Editing a minibinder against a Halodesulfurarchaeum acetyltransferase

Target acetyltransferase, possibly one domain of it: MIVEPAQAGELAAVMNVLDGADLAIEVGHVEQAIGAEQVLLARSRAGTVLAALVGCAREDSTRIEAIAVRPGRRGQGIGTALIRAAGQRWGTLTAEFDPPLAPFYRQAGFEIEGTDRCHGRRWP

Starting binder, 66 residues: RDYSKAIKYRRGNWYLFLFKDENGRFIRAILADVDGRDEEFESVDDLIEELRRKFKNFSDILRLIR

Backbone model:
Amino acid sequence: MIVEPAQAGELAAVMNVLDGADLAIEVGHVEQAIGAEQVLLARSRAGTVLAALVGCAREDSTRIEAIAVRPGRRGQGIGTALIRAAGQRWGTLTAEFDPPLAPFYRQAGFEIEGTDRCHGRRWP
Amino acid sequence: RDYSKAIKYRRGNWYLFLFKDENGRFIRAILADVDGRDEEFESVDDLIEELRRKFKNFSDILRLIR
């Protein structure tokens, strides 16, 4: 498995993974993020796209706008690998999510607060 | 690139992303298979020629372009 920035010309591949997770994110925003190298893809050794992470740079951190793993590939550490790569490339990460996702983000190294809507922060 | 408005259309593994201005007029499009590279079009005529080459029937897509 290889994690690397999505390149220009891969908008459909990225959107297909995000659509599989029913994430509401604008196509233009994702295209812009690809151009800024703020989209990470996880690929199999054969080149199949397994997962995507869309980041948005902030003043002192990068917010995770979307993260999706293809349904048949969940539970294999791919999401955690994306987050680790994002941390290595961009430093401090933030995320907002609902409580059922808290175990995933906690395992990925986020410090979490909030009860109804969770806010996580992950230092490098 | 103009971020303002995009229409997402999907047929199987093919995507069409249509970018239009505030008046609904065509600016550009991206046509791609999820396993291939995106192709960008700044001409409606070039887009239609490629659609004709790839698909037998694309009348639904023509309605989106207009």

The site was a largely helical patch of the target, with L11, A12, A13, M15, N16, D19, V27, G28 and E31 in helices and G9, E10 and R70 in loops. The binder faced it with a four-stranded sheet. Every structure and outcome here is a prediction from modeled complexes, and none was measured. Each round edited the incumbent, meaning the best design up to that point.

Round 1. The first swap was R11K, on binder strand 1, where the arginine had no lasting contact with the target. It was likely an improvement, and it was kept. The lysine made no contact either. Elsewhere, binder Y3 settled against target E26 and binder Y15 against M15, while the hydrogen bond to target N16 passed from Y15 to binder R10. Any benefit was presumably indirect.

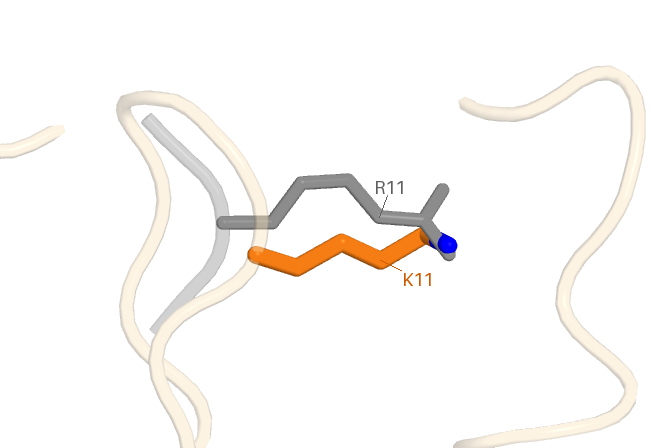
The R11K swap, with no target residue near enough to draw; close-ups show the old side chain in gray, the new in orange and target residues in blue. Only one of the repeated predictions is pictured each time, with dashes for its possible hydrogen bonds; only those that persist from model to model count as bonds in the text.

Round 2. Y3R replaced a binder loop tyrosine that lay against target E26, G28, H29 and Q32. Honestly, the modeled mutant looked like a step backward, and it was dropped. The arginine found no regular partner, and binder Y15 came away from target M15. In this pose, a flat ring probably settled on the surface more readily than a flexible, charged chain.

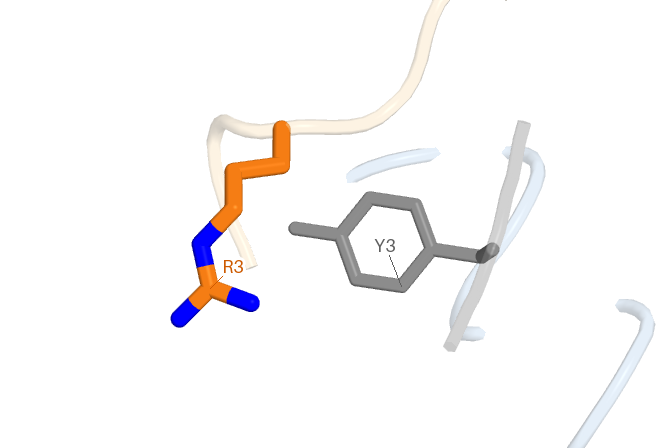
Y3R, with the old binder laid onto the new pose and no target residue in range.

Round 3. A32G removed a methyl group from binder strand 3, where the alanine just grazed target A12. So edited, the binder was predicted to bind more strongly, and it became the incumbent. The glycine still only grazed A12. Binder Y15 regained its hydrogen bond to target N16, while Y3 lost its packing on target E26, G28 and H29, so that packing was evidently not essential. The extra room may have let the sheet sit better.

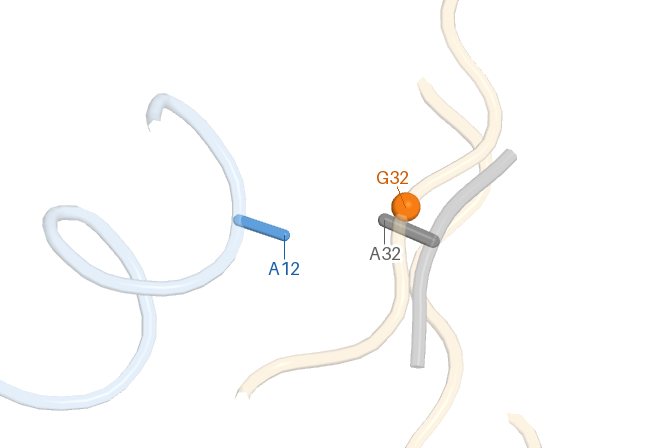
A32G beside target A12.

Round 4. The binder was altered by I27E, at a strand 3 position that did not engage the target. Its predicted grip stayed about as it was, and the incumbent stood. The glutamate also stayed clear of the target, which probably explains why so different a side chain mattered so little.

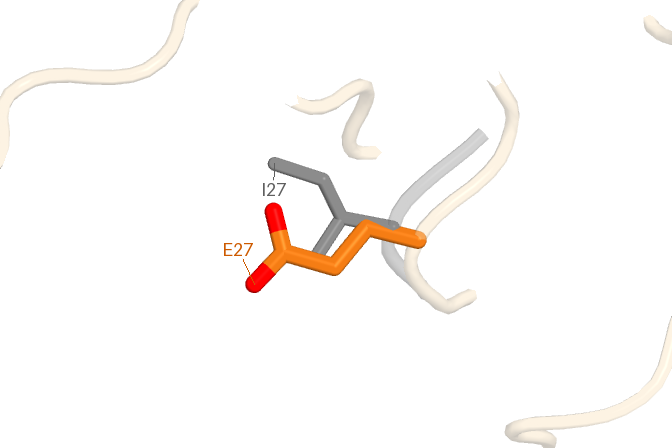
I27E, with no target residue close enough to show.

Round 5. D38W changed an aspartate on binder strand 4 that packed against target G9, E10 and L11. It also made a backbone-to-backbone hydrogen bond with G9 and hydrogen-bonded to the backbone of E10, L11 and A12. Carrying the swap, the modeled complex appeared far less stable, and it was discarded. The tryptophan merely rested on target A8 and G9, and binder R37 lost its bond to the A8 backbone. The aspartate had probably been capping the start of the target helix, where exposed backbone NH groups welcome a small, negative acceptor.

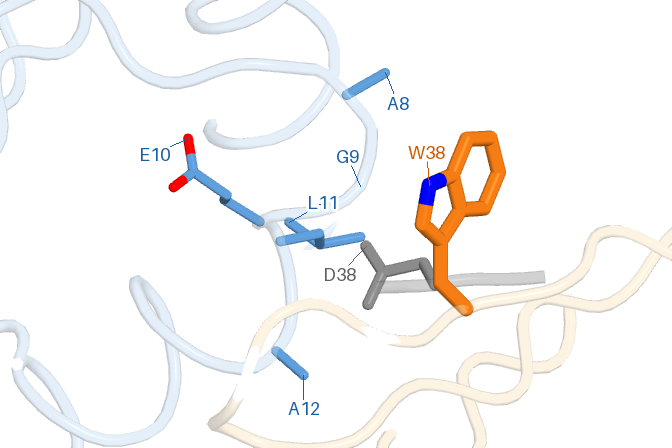
D38W with target A8, G9, E10, L11 and A12.

Round 6. Next door, R37Q replaced the binder arginine that hydrogen-bonded to the backbone of target A8. The swap was likely a wash and was not adopted. Glutamine made the same bond, suggesting that the positive charge had contributed little.

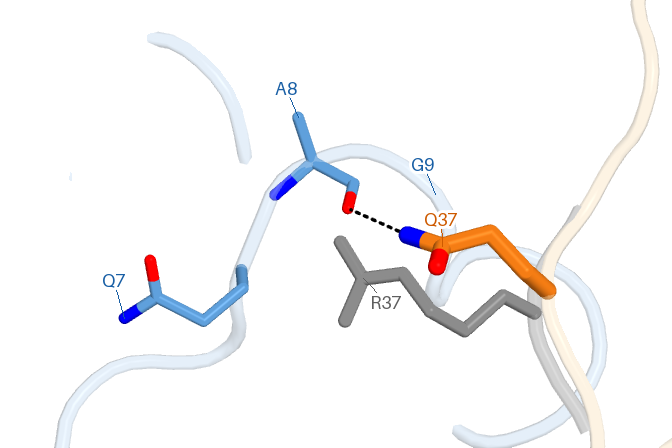
R37Q with target Q7, A8 and G9.

Round 7. K8E reversed the charge of a lysine on binder strand 1 that formed a salt bridge with target D19 and packed on V27. The mutant looked like a step backward in the model and was set aside. The glutamate sat near D19 with neither contact preserved, so an attraction had presumably become a repulsion.

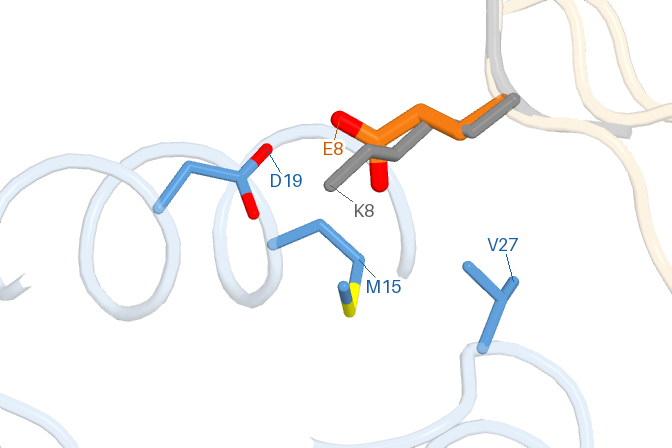
K8E with target M15, D19 and V27.

Round 8. Y3F, R10K, R28L and V34D went in together. Binder Y3 had brushed target G28, R10 had brushed N16, R28 had formed a salt bridge with E31, and V34 had packed on N16. This binder was predicted to bind far less strongly and was rejected. It could not be placed reliably on the target, leaving no new contacts to read. Losing the salt bridge and putting a charge in place of the valine are both plausible causes, but neither was tested alone.

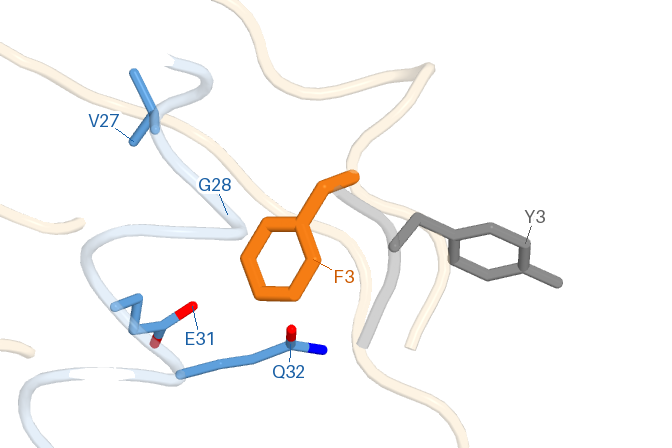
Y3F with target V27, G28, E31 and Q32, the variant laid onto the earlier design's pose.

Round 9. The binder was altered by Y3F, Y15F, F19M and D38E. Its Y3 had skimmed target G28, and F19 had skimmed V27, G28 and E31. Y15 had packed on target A12 and N16 and hydrogen-bonded to N16 and D19, while D38 had held the backbone from G9 to A12. The predicted grip was greatly loosened, and the incumbent stayed. No trustworthy pose emerged. Phenylalanine lacks the hydroxyl of Y15, and glutamate may be too long for the helix cap, but the blame cannot be divided among the swaps.

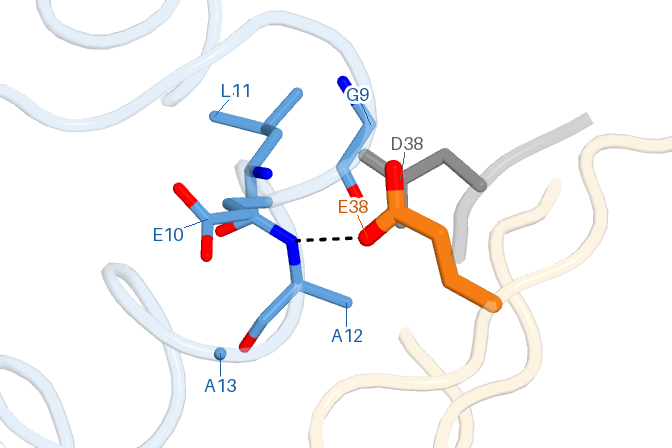
D38E with target G9, E10, L11, A12 and A13.

Round 10. F17Y added a hydroxyl to the ring on binder strand 2 that nestled among target L11, A12, M15 and V27. With it, the computed complex appeared far less stable, and the phenylalanine stayed. The model no longer settled on a convincing pose. Those neighbors are all nonpolar, so the hydroxyl probably had too little room or would have been buried without a partner.

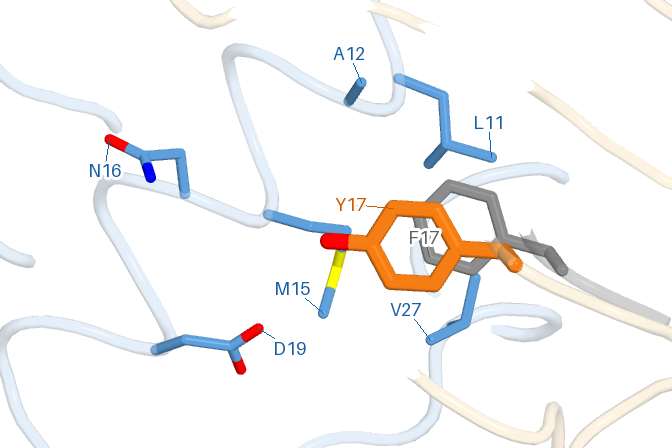
F17Y with target L11, A12, M15, N16, D19 and V27.

Round 11. E40T replaced a glutamate on binder strand 4 that sat close to target E31, another acid. It was likely an improvement, and it was carried forward. The threonine made no persistent contact, and the hydrogen bond to target N16 shifted from binder Y15 to R10. The simplest reading is that removing a repulsion was enough.

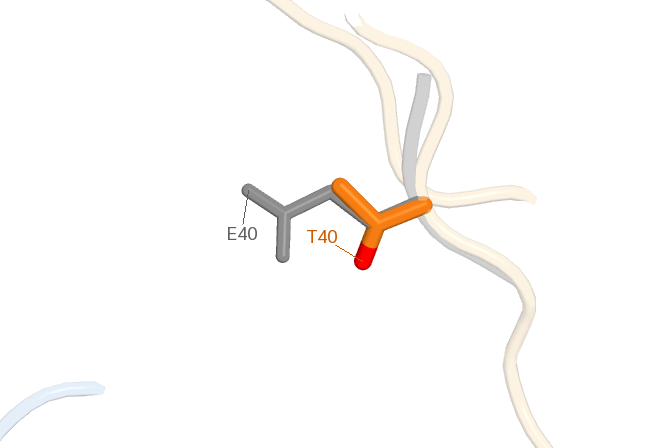
E40T, with no target residue within drawing distance.

Round 12. R37L put a nonpolar side chain in place of the binder arginine bonded to the target A8 backbone. Honestly, the prediction looked like a wash, and the incumbent was unchanged. The leucine gave up the bond and only brushed target G9 and E10. Taken with R37Q, this suggested that neither the charge nor the bond mattered much.

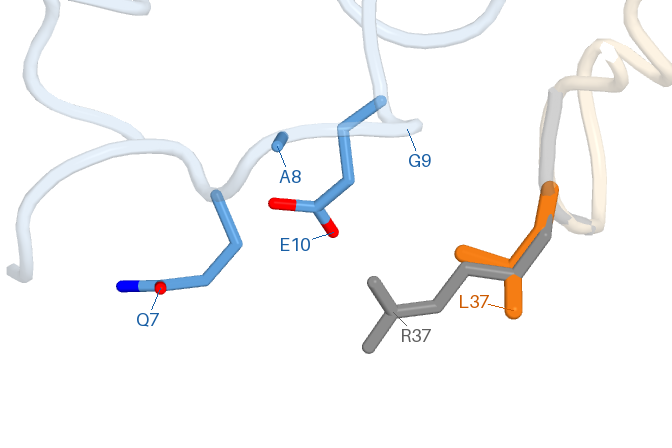
R37L with target Q7, A8, G9 and E10.

Round 13. Y3N, F19V, R28L and R37Y were combined. Binder Y3 had lightly touched target G28 and Q32, and F19 had lightly touched E31. R28 had paired with target E31, and R37 with the A8 backbone. The variant was predicted to bind much less strongly and was dropped. It had no dependable pose. R28L was shared with round 8, which casts suspicion on the lost salt bridge without isolating it.

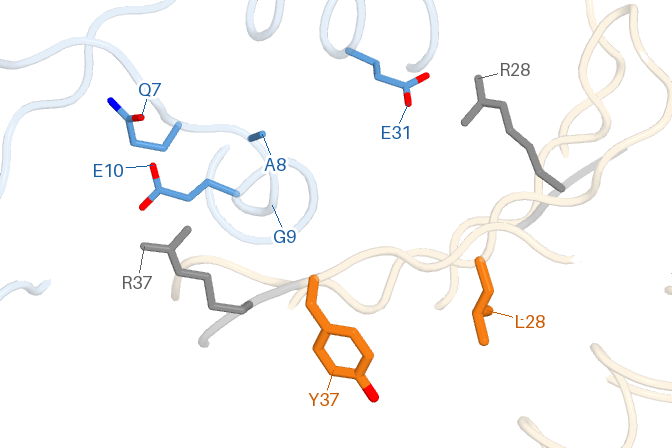
R37Y and R28L with target Q7, A8, G9, E10 and E31, the variant laid onto the earlier design's pose.

Round 14. The binder was altered by K54Y, in its helix, where the lysine had no sustained contact with the target. Its modeled grip was loosened, and the swap was not kept. The tyrosine had no such contact either, so the interface does not explain the result.

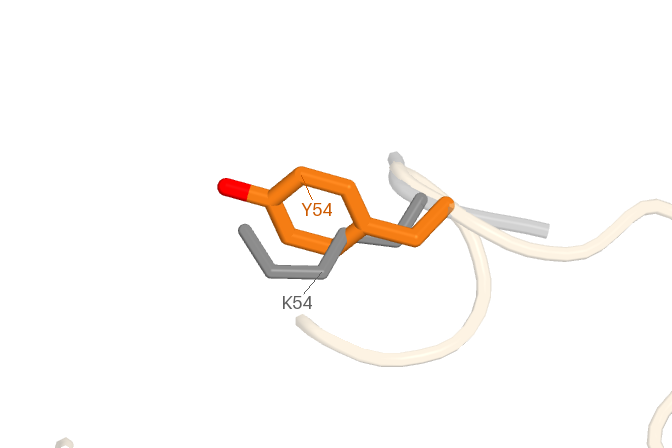
K54Y, with no target residue near enough to appear.

Round 15. G36S added a side chain on binder strand 4, where the glycine only just reached target G9. The predicted complex appeared less stable than the incumbent, so the glycine stayed. Serine touched G9 just as lightly. Binder F19 packed on target E31, and the bond to target N16 moved from binder R10 back to Y15. These shifts give no clear cause, though the backbone here may need glycine's flexibility.

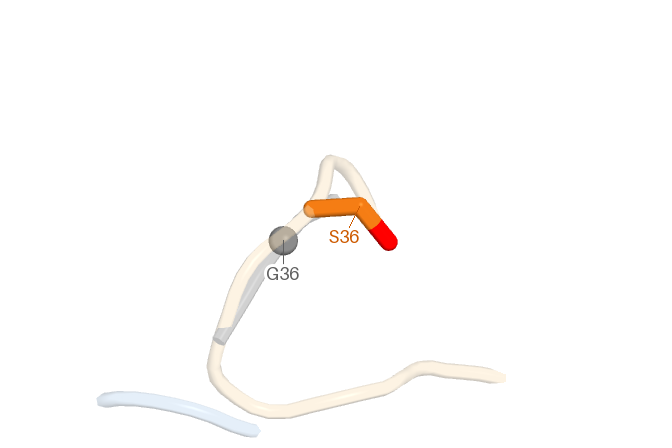
G36S, with no target residue close enough to draw.

Round 16. A6V, R10K, W14Y and R37L came as a set. On the binder, A6 had grazed target V27, R10 had hydrogen-bonded to N16, W14 had no regular partner, and R37 had bonded to the A8 backbone. The set was likely an improvement, and all four swaps were kept. The valine now packed on V27, the lysine retained the N16 bond, the tyrosine stayed clear, and the leucine skimmed G9 and E10. Binder F19 also packed on target E31. Fuller nonpolar contact at V27 is an appealing explanation, but only R37L had been tried alone, and it was neutral.

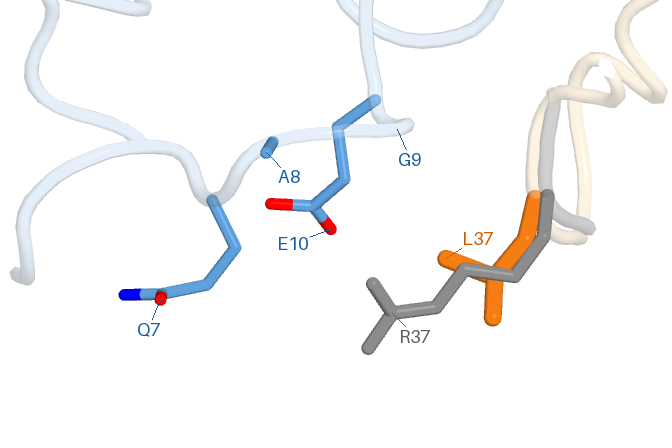
R37L with target Q7, A8, G9 and E10.

Round 17. D33N neutralized an aspartate on binder strand 3 that made glancing contact with target A12 and A13. The modeled mutant looked like a wash, and the incumbent stood. Asparagine brushed only A12. With so little contact, the charge apparently made little difference.

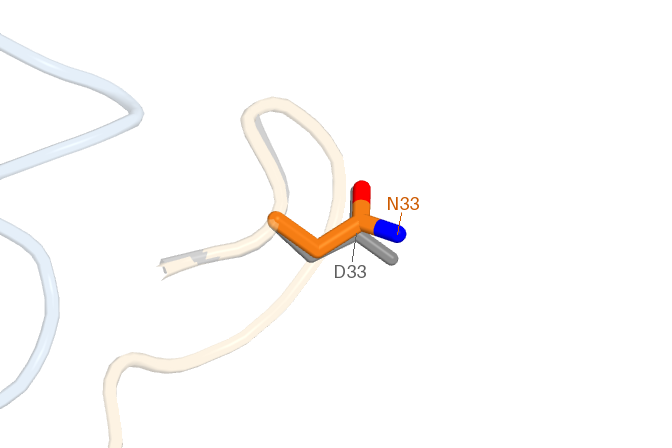
D33N, with no target residue in drawing range.

Round 18. D38R put a long, positive side chain in place of the binder aspartate that gripped the target backbone from G9 to A12. So edited, the binder was predicted to bind far less strongly, and it was rejected. No credible pose remained. Arginine cannot accept hydrogen bonds from the helix's NH groups with its side chain, so, like tryptophan, it presumably could not supply the cap.

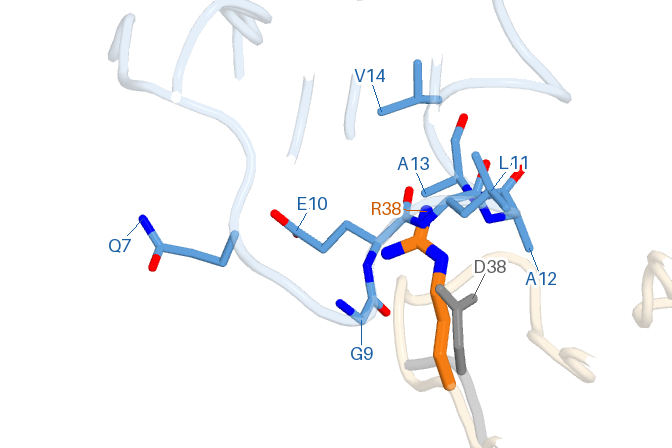
D38R with target Q7 and G9 through V14, the variant laid onto the earlier design's pose.

The best design overall came from round 16 and carried A6V, R10K, R11K, W14Y, A32G, R37L and E40T. It was predicted to bind far better than the starting binder, with a confidently modeled interface.

Final binder: RDYSKVIKYKKGNYYLFLFKDENGRFIRAILGDVDGLDETFESVDDLIEELRRKFKNFSDILRLIR

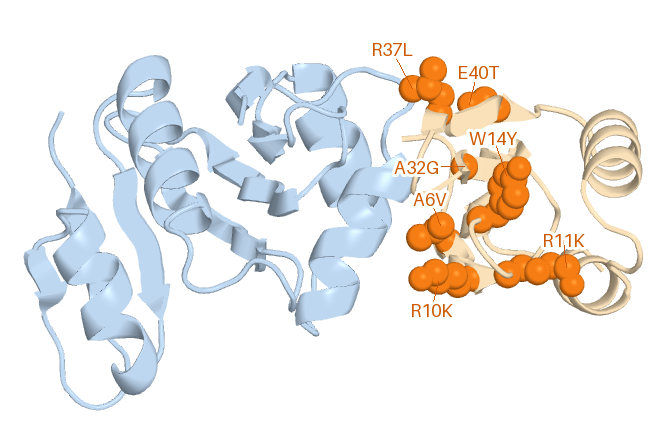
The whole final complex, with the target in pale blue, the binder in pale orange and the side chains that differ from the start as orange spheres.

For this target, the predictions most clearly favor two binder anchors: an aspartate at 38, against the backbone at the start of the target helix, and a phenylalanine at 17, among target L11, A12, M15 and V27. Bulky or positive replacements at 38 were heavily penalized, as was a single added hydroxyl at 17.

Around these anchors, the predictions favor complementing the target's acids, with a lysine at binder 8 for D19, a neutral residue at 40 near E31 and, less certainly, an arginine at 28 for E31. Acids at 8 or 40 are best avoided. Glycine was preferred over alanine at 32 and over serine at 36, while 27, 33 and 37 tolerated the single swaps tried.

The remaining contacts were never tested in isolation. In the final model, binder Y15 packed on target A12, M15 and N16 and hydrogen-bonded to D19. Binder V6 lay on target V27, F19 on E31 and V34 on N16, while binder K10 bonded to N16 and binder D35 formed a salt bridge with target R70.